# Side-chain recognition between a minibinder and a colicin E3-like ribonuclease domain

The target was a bacterial colicin E3-like ribonuclease domain-containing protein.

Target sequence: MSPVGRTNDDWLGSQVKVNRKGNSRWRNAEGSRLYEWDSTHGHIEAYNKRGHHVGVLDSETGQLIGAAVKGRSIDV

Starting minibinder: MSKQDRALAALERLLAKNPSELPQMISRYRQLKAAKAAGRSKAQQVKDFFAGSIDDEESARDLRSLSDDDFRAVLERVLEARYGIKAKKSS

All structures and effects on binding described here came from computation rather than measurement.

## The helical face and its flanking loops

The first variant combined the binder replacements P19N, S20K, F49Y and S53E, and gave a predicted loss. The binder shifted to another pose, giving up the contacts of Pro19 and Ser20 with target Glu30 and the packing of Phe49 against target Arg33, Val54 and Leu64. Position 53 traded a hydrogen bond to target Arg33 for a salt bridge to target Lys49, apparently too little compensation.

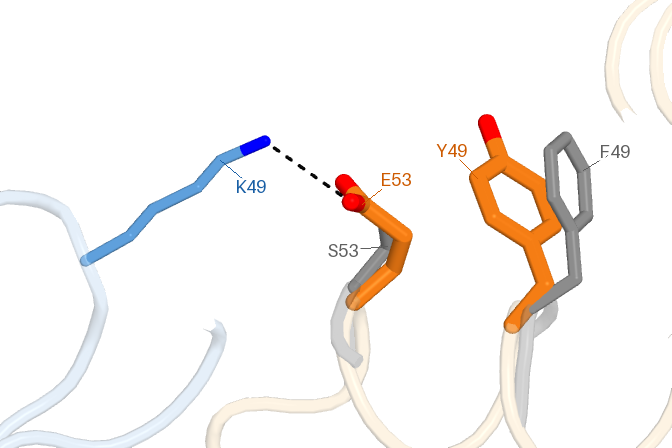
F49Y and S53E near target Lys49, with the old binder overlaid on the new pose, old side chains gray, new ones orange and target residues blue. Here and below, any dashes link polar atoms that lie close in one sampled model; only those that persist from model to model count as bonds in the text.

Q31Y, K42F, Q45Y and D55Y brought a large predicted loss against the starting design, and the binder could not be placed reliably. Its Gln31, Lys42 and Gln45 had all engaged target Leu64, while Asp55 had paired with target Lys49 and Arg50. Aromatic bulk may have fitted poorly there, and tyrosine lacks aspartate's charge.

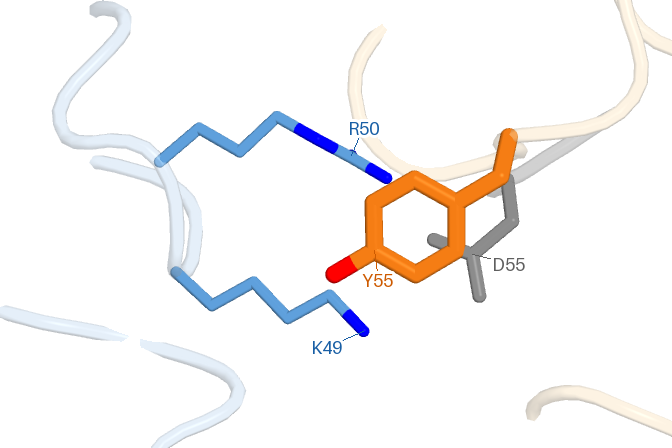
D55Y beside target Lys49 and Arg50, overlaid on the earlier pose.

With S20G, E21A and Q45A, the predicted loss was again large and the binding mode uncertain. These truncations removed the Ser20 hydroxyl that bonded to target Asn28 and Glu30, the Glu21 carboxylate that engaged target Ser32 and Arg33, and most of a side chain resting on target Leu64, Gly66 and Ala67.

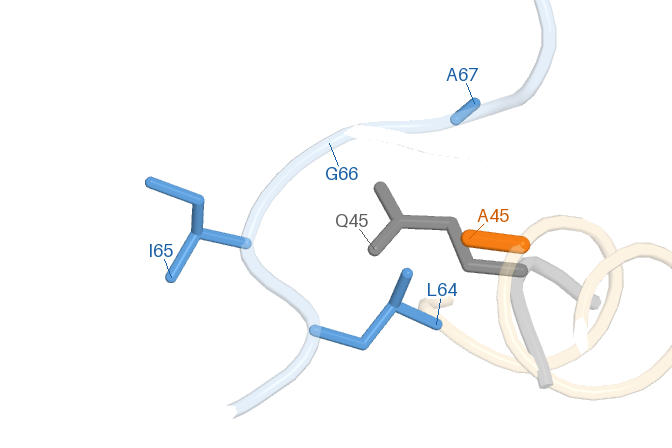
Q45A beside target Leu64, Gly66 and Ala67.

P19A with D55Q also produced a large predicted loss, leaving no dependable pose. Binder Pro19 had lain against target Glu30 and may have helped to start its helix. Glutamine at position 55 remained polar but offered no negative charge to target Lys49 and Arg50.

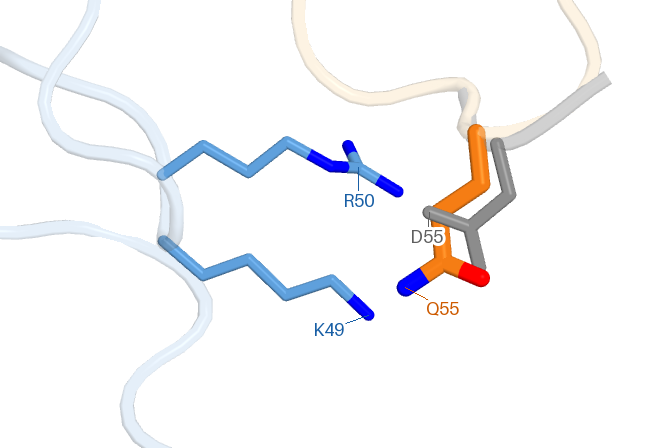
D55Q near target Lys49 and Arg50, overlaid on the earlier pose.

A large predicted loss followed Q31S, Q45L and F49D. No convincing complex emerged, but all three original side chains had touched target Leu64. Putting a charged aspartate where the binder's ring had covered target Val54 and Leu64 was a plausible cause, since burying a carboxylate is costly.

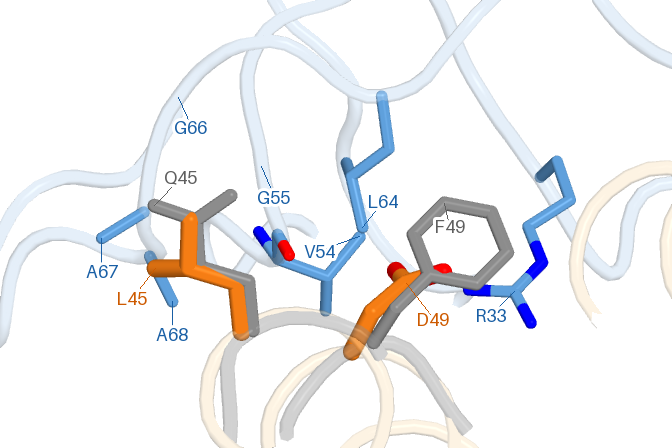
F49D and Q45L near target Arg33, Val54 and Leu64, overlaid on the earlier pose.

R28P, F49V and S53E gave a large predicted loss with an unresolved pose, so the starting design remained the running best. Binder Arg28 had bonded to the backbone of target Gly62. Proline could not do so and probably strained the helix, while valine offered the target less surface than Phe49 had.

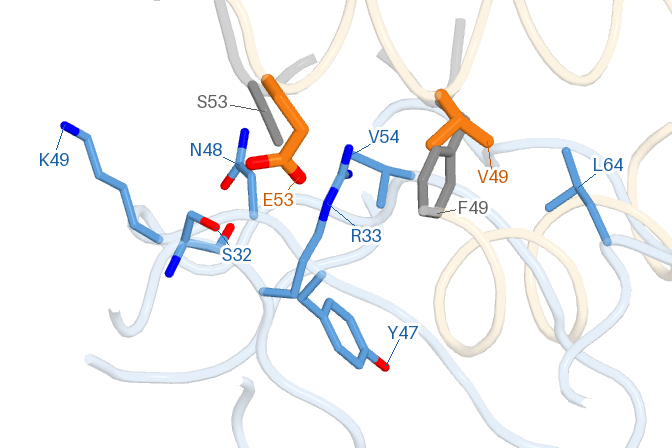
F49V and S53E near target Arg33, Lys49 and Val54, overlaid on the earlier pose.

## The Lys49 rim and the hydrophobic patch of the target

N18Y and K42R yielded a large predicted gain and became part of the running best. Binder Tyr18 kept asparagine's packing against target Glu30 and Ser32 and reached farther, hydrogen-bonding to target Lys49. Binder Arg42 preserved the bond to the backbone of target Leu64 and added contact with neighboring Ile65. Both replacements built on existing contacts, and either could have supplied the gain.

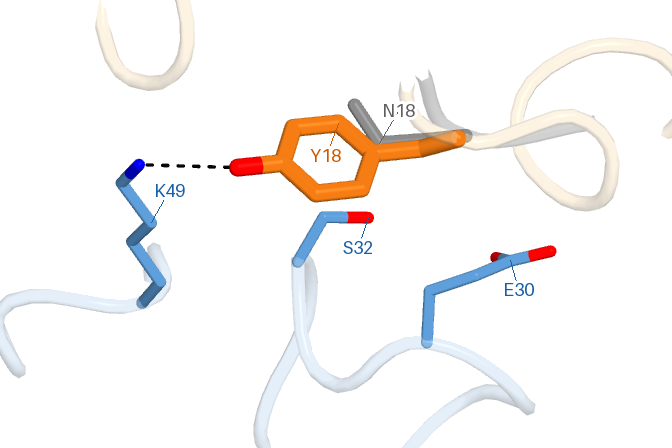
N18Y with target Glu30, Ser32 and Lys49.

Adding F49W, S53G and E57D gave a predicted gain, and all three were carried forward. Binder Trp49 retained phenylalanine's contacts and extended to target Ala46 and Leu57, suggesting that the hydrophobic patch had room for a larger ring. Gly53 gave up serine's hydrogen bond to target Arg33, while Asp57 formed a new salt bridge with target Arg50.

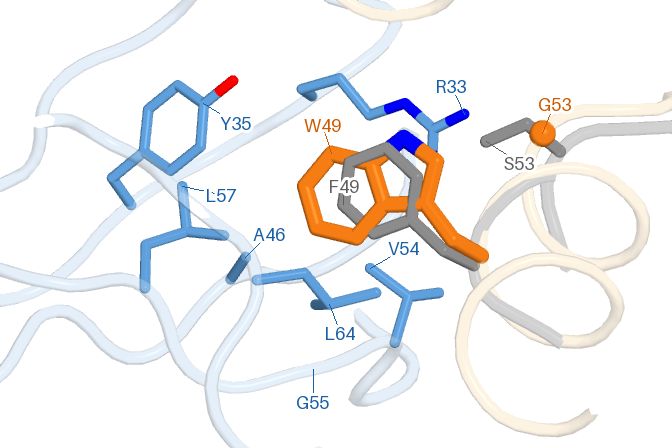
F49W and S53G with target Arg33, Ala46, Val54, Leu57 and Leu64.

Against this running best, S20T, Q31L and W49Y showed a large predicted loss and no trustworthy pose. Threonine added a branch where binder Ser20 had met target Asn28 and Glu30, leucine removed the amide bonded to the backbone of target Leu64, and tyrosine narrowed the ring. Their effects could not be separated.

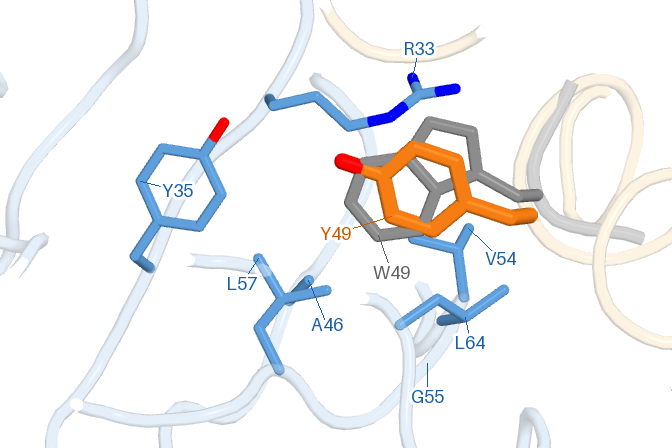
W49Y with target Arg33, Val54 and Leu64.

For Y18N, M25F and W49F, a large loss was predicted. Binder Asn18 lacked the hydrogen bond to target Lys49, Phe49 no longer reached target Ala46 and Leu57, and Phe25, like methionine before it, made no lasting target contact. The two reversions thus undid contacts that had accompanied the earlier gains.

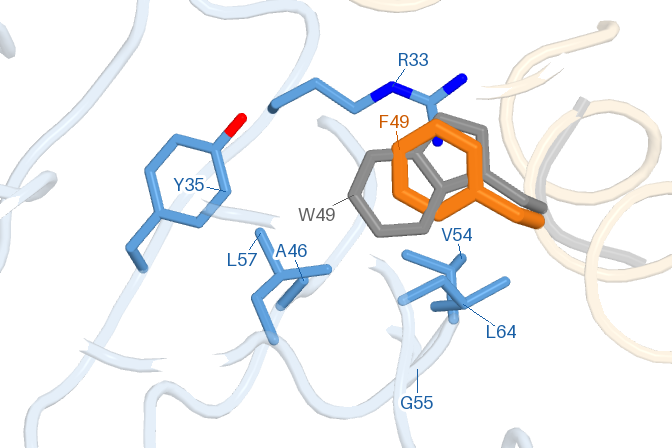
W49F with target Ala46, Val54, Leu57 and Leu64.

Y18E, E21R and R28K led to a large predicted loss, with the binder's placement in doubt. In the previous arrangement, Glu18 would have faced target Glu30 and Arg21 would have faced target Arg33, making repulsion a likely explanation. Lysine might also have struggled to reproduce arginine's bond to target Gly62.

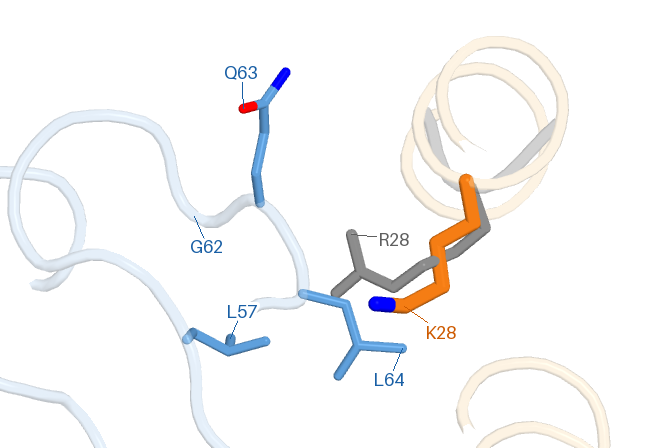
R28K near target Gly62 and Leu64, overlaid on the earlier pose.

The variant carrying S20H, Q45N and W49I suffered a large predicted loss and had no well-defined pose. Histidine may have crowded serine's site beside target Glu30, and asparagine shortened the reach toward target Gly66 and Ala67. Isoleucine, though hydrophobic, lacked the broad face that tryptophan had spread over the patch.

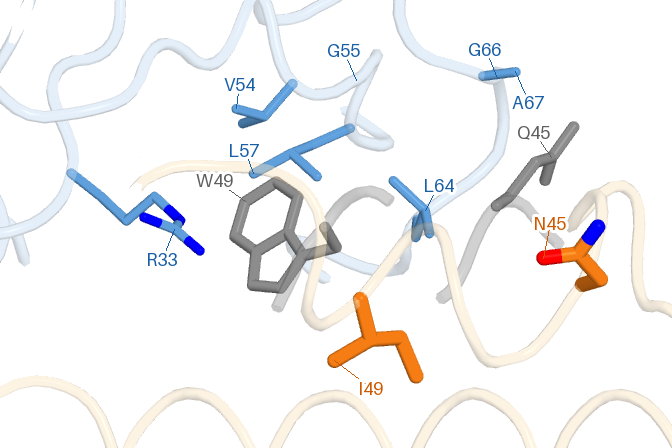
W49I and Q45N with target Val54, Leu64, Gly66 and Ala67.

Y18T, W49N and D55W likewise gave a large predicted loss without a reliable complex. Small polar residues replaced both the ring reaching target Lys49 and the ring covering the patch. Binder Asp55 by then only grazed target Lys49 and Arg50, so losing the rings may have mattered more than losing its charge.

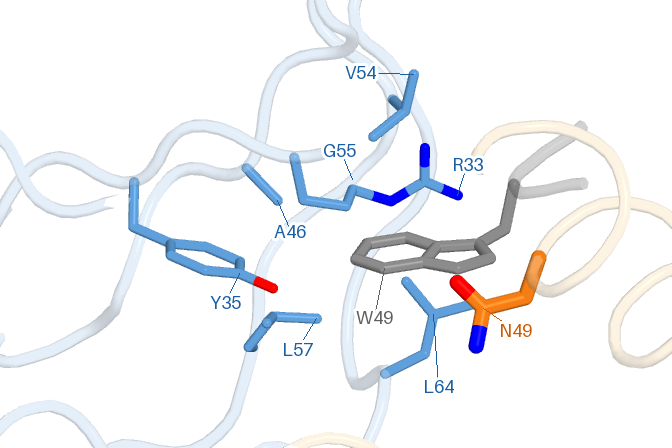
W49N with target Arg33, Ala46, Val54 and Leu57.

## The polar border of the interface

Y18W, R28N and F50Y left predicted binding essentially unchanged and were not kept. Binder Trp18 lay against target Glu30, Ser32 and Lys49, substituting packing for tyrosine's hydrogen bond. Asn28 lost the bond to target Gly62, binder Gln24 and Gln31 also shed contacts, and position 50 stayed marginal. These contacts were perhaps dispensable, or offset by the larger ring.

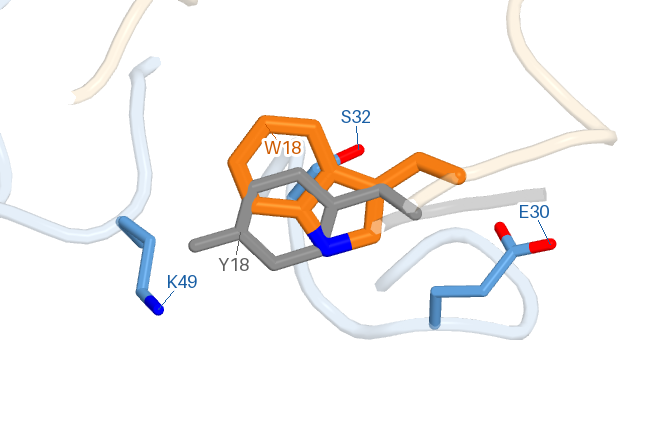
Y18W with target Glu30, Ser32 and Lys49.

A predicted gain came from E12L, K17E and F50L, which entered the running best. Binder Lys17 had sat close to target Lys49, and glutamate plausibly relieved that repulsion without forming a steady salt bridge. Position 12 had no persistent target contact and position 50 only brushed target Arg33, so the contacts did not explain any contribution from them.

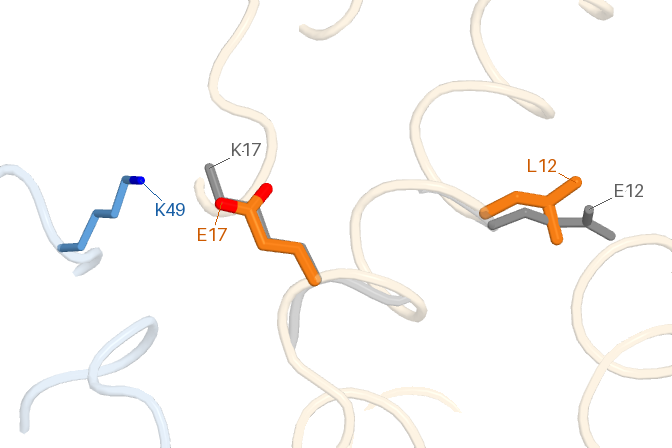
K17E and E12L with target Lys49.

S20G, E21Q and L50F resulted in a large predicted loss. Binder Gly20 kept only the backbone bond to target Glu30, and Gln21 hydrogen-bonded to target Arg33 in place of the salt bridge, while Phe50 remained peripheral. Binder Pro19 and Asp57 also lost contacts. New salt bridges from binder Glu17 and Asp55 apparently could not make up for the weakened network.

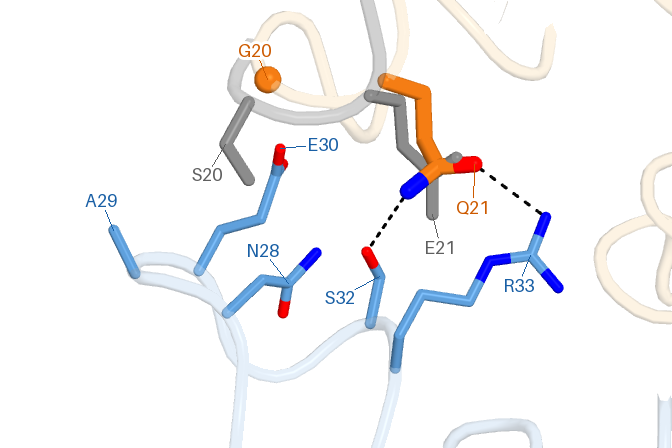
E21Q and S20G with target Asn28, Glu30, Ser32 and Arg33.

## The target strands around Arg33 and Val54

Q24E, R30Q and W49F incurred a large predicted loss. Binder Glu24 kept the hydrogen bond to target Tyr35, and position 30 made no steady contact. Phe49 again fell short of target Ala46 and Leu57, while binder Tyr18 lost its hydrogen bond to target Lys49. The repetition cast suspicion on the smaller ring, although W49F was never tested alone.

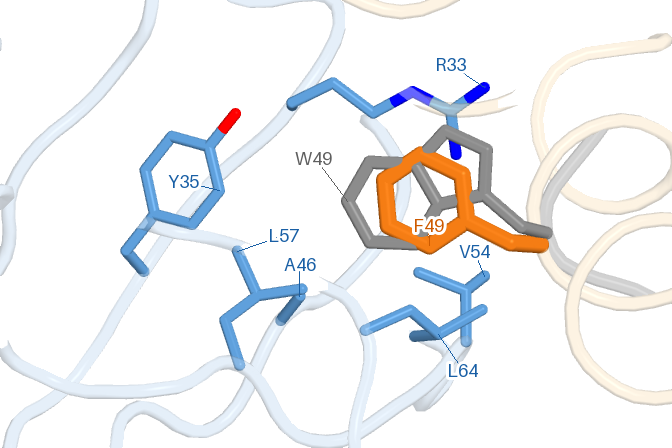
W49F with target Tyr35, Ala46, Val54 and Leu57.

Q24M, I26V, R42I and W49Y produced a predicted gain and were retained. Binder Tyr49 reached the same target residues as tryptophan, including Ala46 and Leu57, suggesting that the earlier losses with tyrosine arose from its context. Met24 and Ile42 gave up hydrogen bonds to target Tyr35 and Leu64, respectively, and Val26 made no lasting contact. The contacts did not account for the gain.

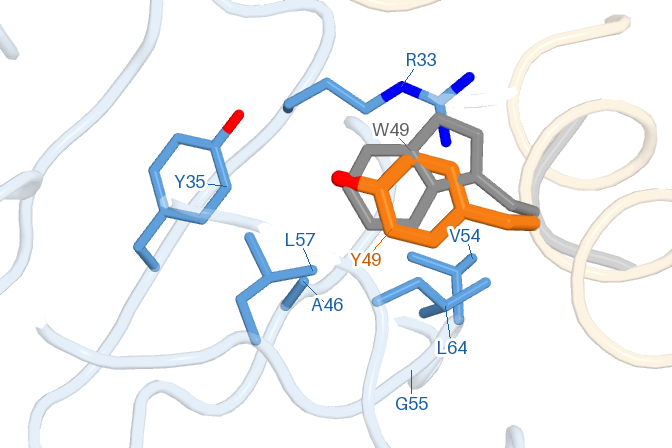
W49Y with target Arg33, Ala46, Val54, Leu57 and Leu64.

With Y18N, Y49Q and G52L came a large predicted loss and no credible pose. The binder lost the rings that had met target Lys49 and the hydrophobic patch. Leucine also added bulk where the backbone of binder Gly52 had bonded to target Asn48, possibly obstructing that close approach.

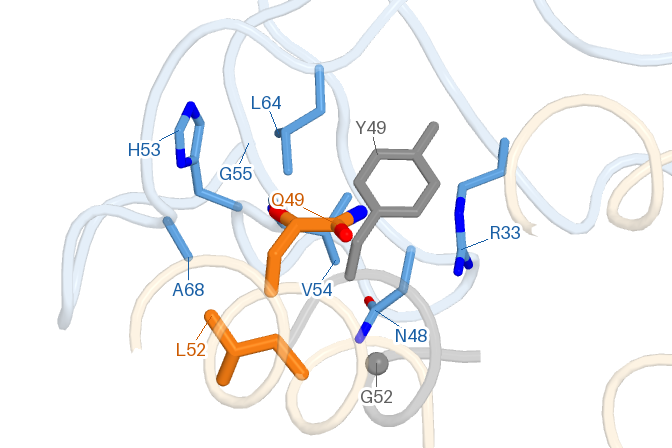
Y49Q and G52L with target Arg33, Asn48, Val54 and Leu64.

## The interface as a whole

The best design overall was the variant that introduced Q24M, I26V, R42I and W49Y. Relative to the start, it carried E12L, K17E, N18Y, Q24M, I26V, K42I, F49Y, F50L, S53G and E57D, with a large predicted gain and a confidently modelled interface.

Final minibinder: MSKQDRALAALLRLLAEYPSELPMMVSRYRQLKAAKAAGRSIAQQVKDYLAGGIDDDESARDLRSLSDDDFRAVLERVLEARYGIKAKKSS

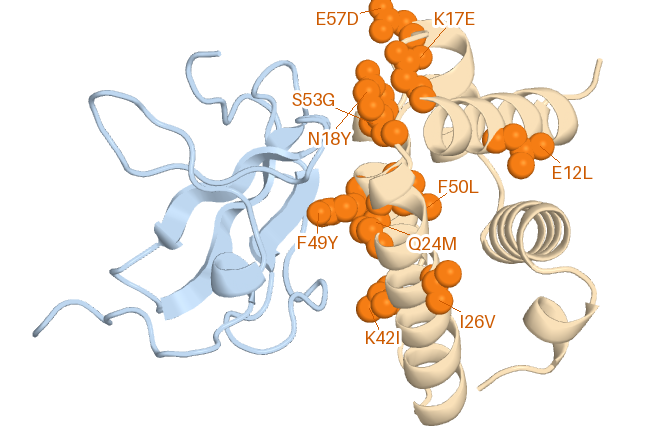
The final complex, with the target pale blue, the binder pale orange and side chains that differ from the start shown as orange spheres.

Because every variant combined replacements, the preferences of single positions remained inferences. The predictions favored tyrosine or tryptophan at binder position 49, large enough to span target Arg33, Ala46, Val54, Leu57 and Leu64. They favored another aromatic at position 18, tyrosine or perhaps tryptophan, lying against target Glu30 and Ser32 and reaching Lys49.

Around these rings, the favored binders kept Pro19 and the small hydroxyl side chain of Ser20 beside target Glu30, an acidic Glu21 against target Arg33, and a compact Gly52 beside target Asn48. Acidic residues faced target Lys49 and Arg50. Binder Arg28, Gln31 and Gln45 lined the target loop from Gly62 to Ala67, although Arg28 appeared replaceable, as did the hydrogen bonds from positions 24 and 42.

The predictions disfavored variants with nonaromatic residues at binder positions 18 or 49, disruption of the Ser20 and Glu21 network, proline within the contacting helix, or like charges facing target Glu30, Arg33 or Lys49.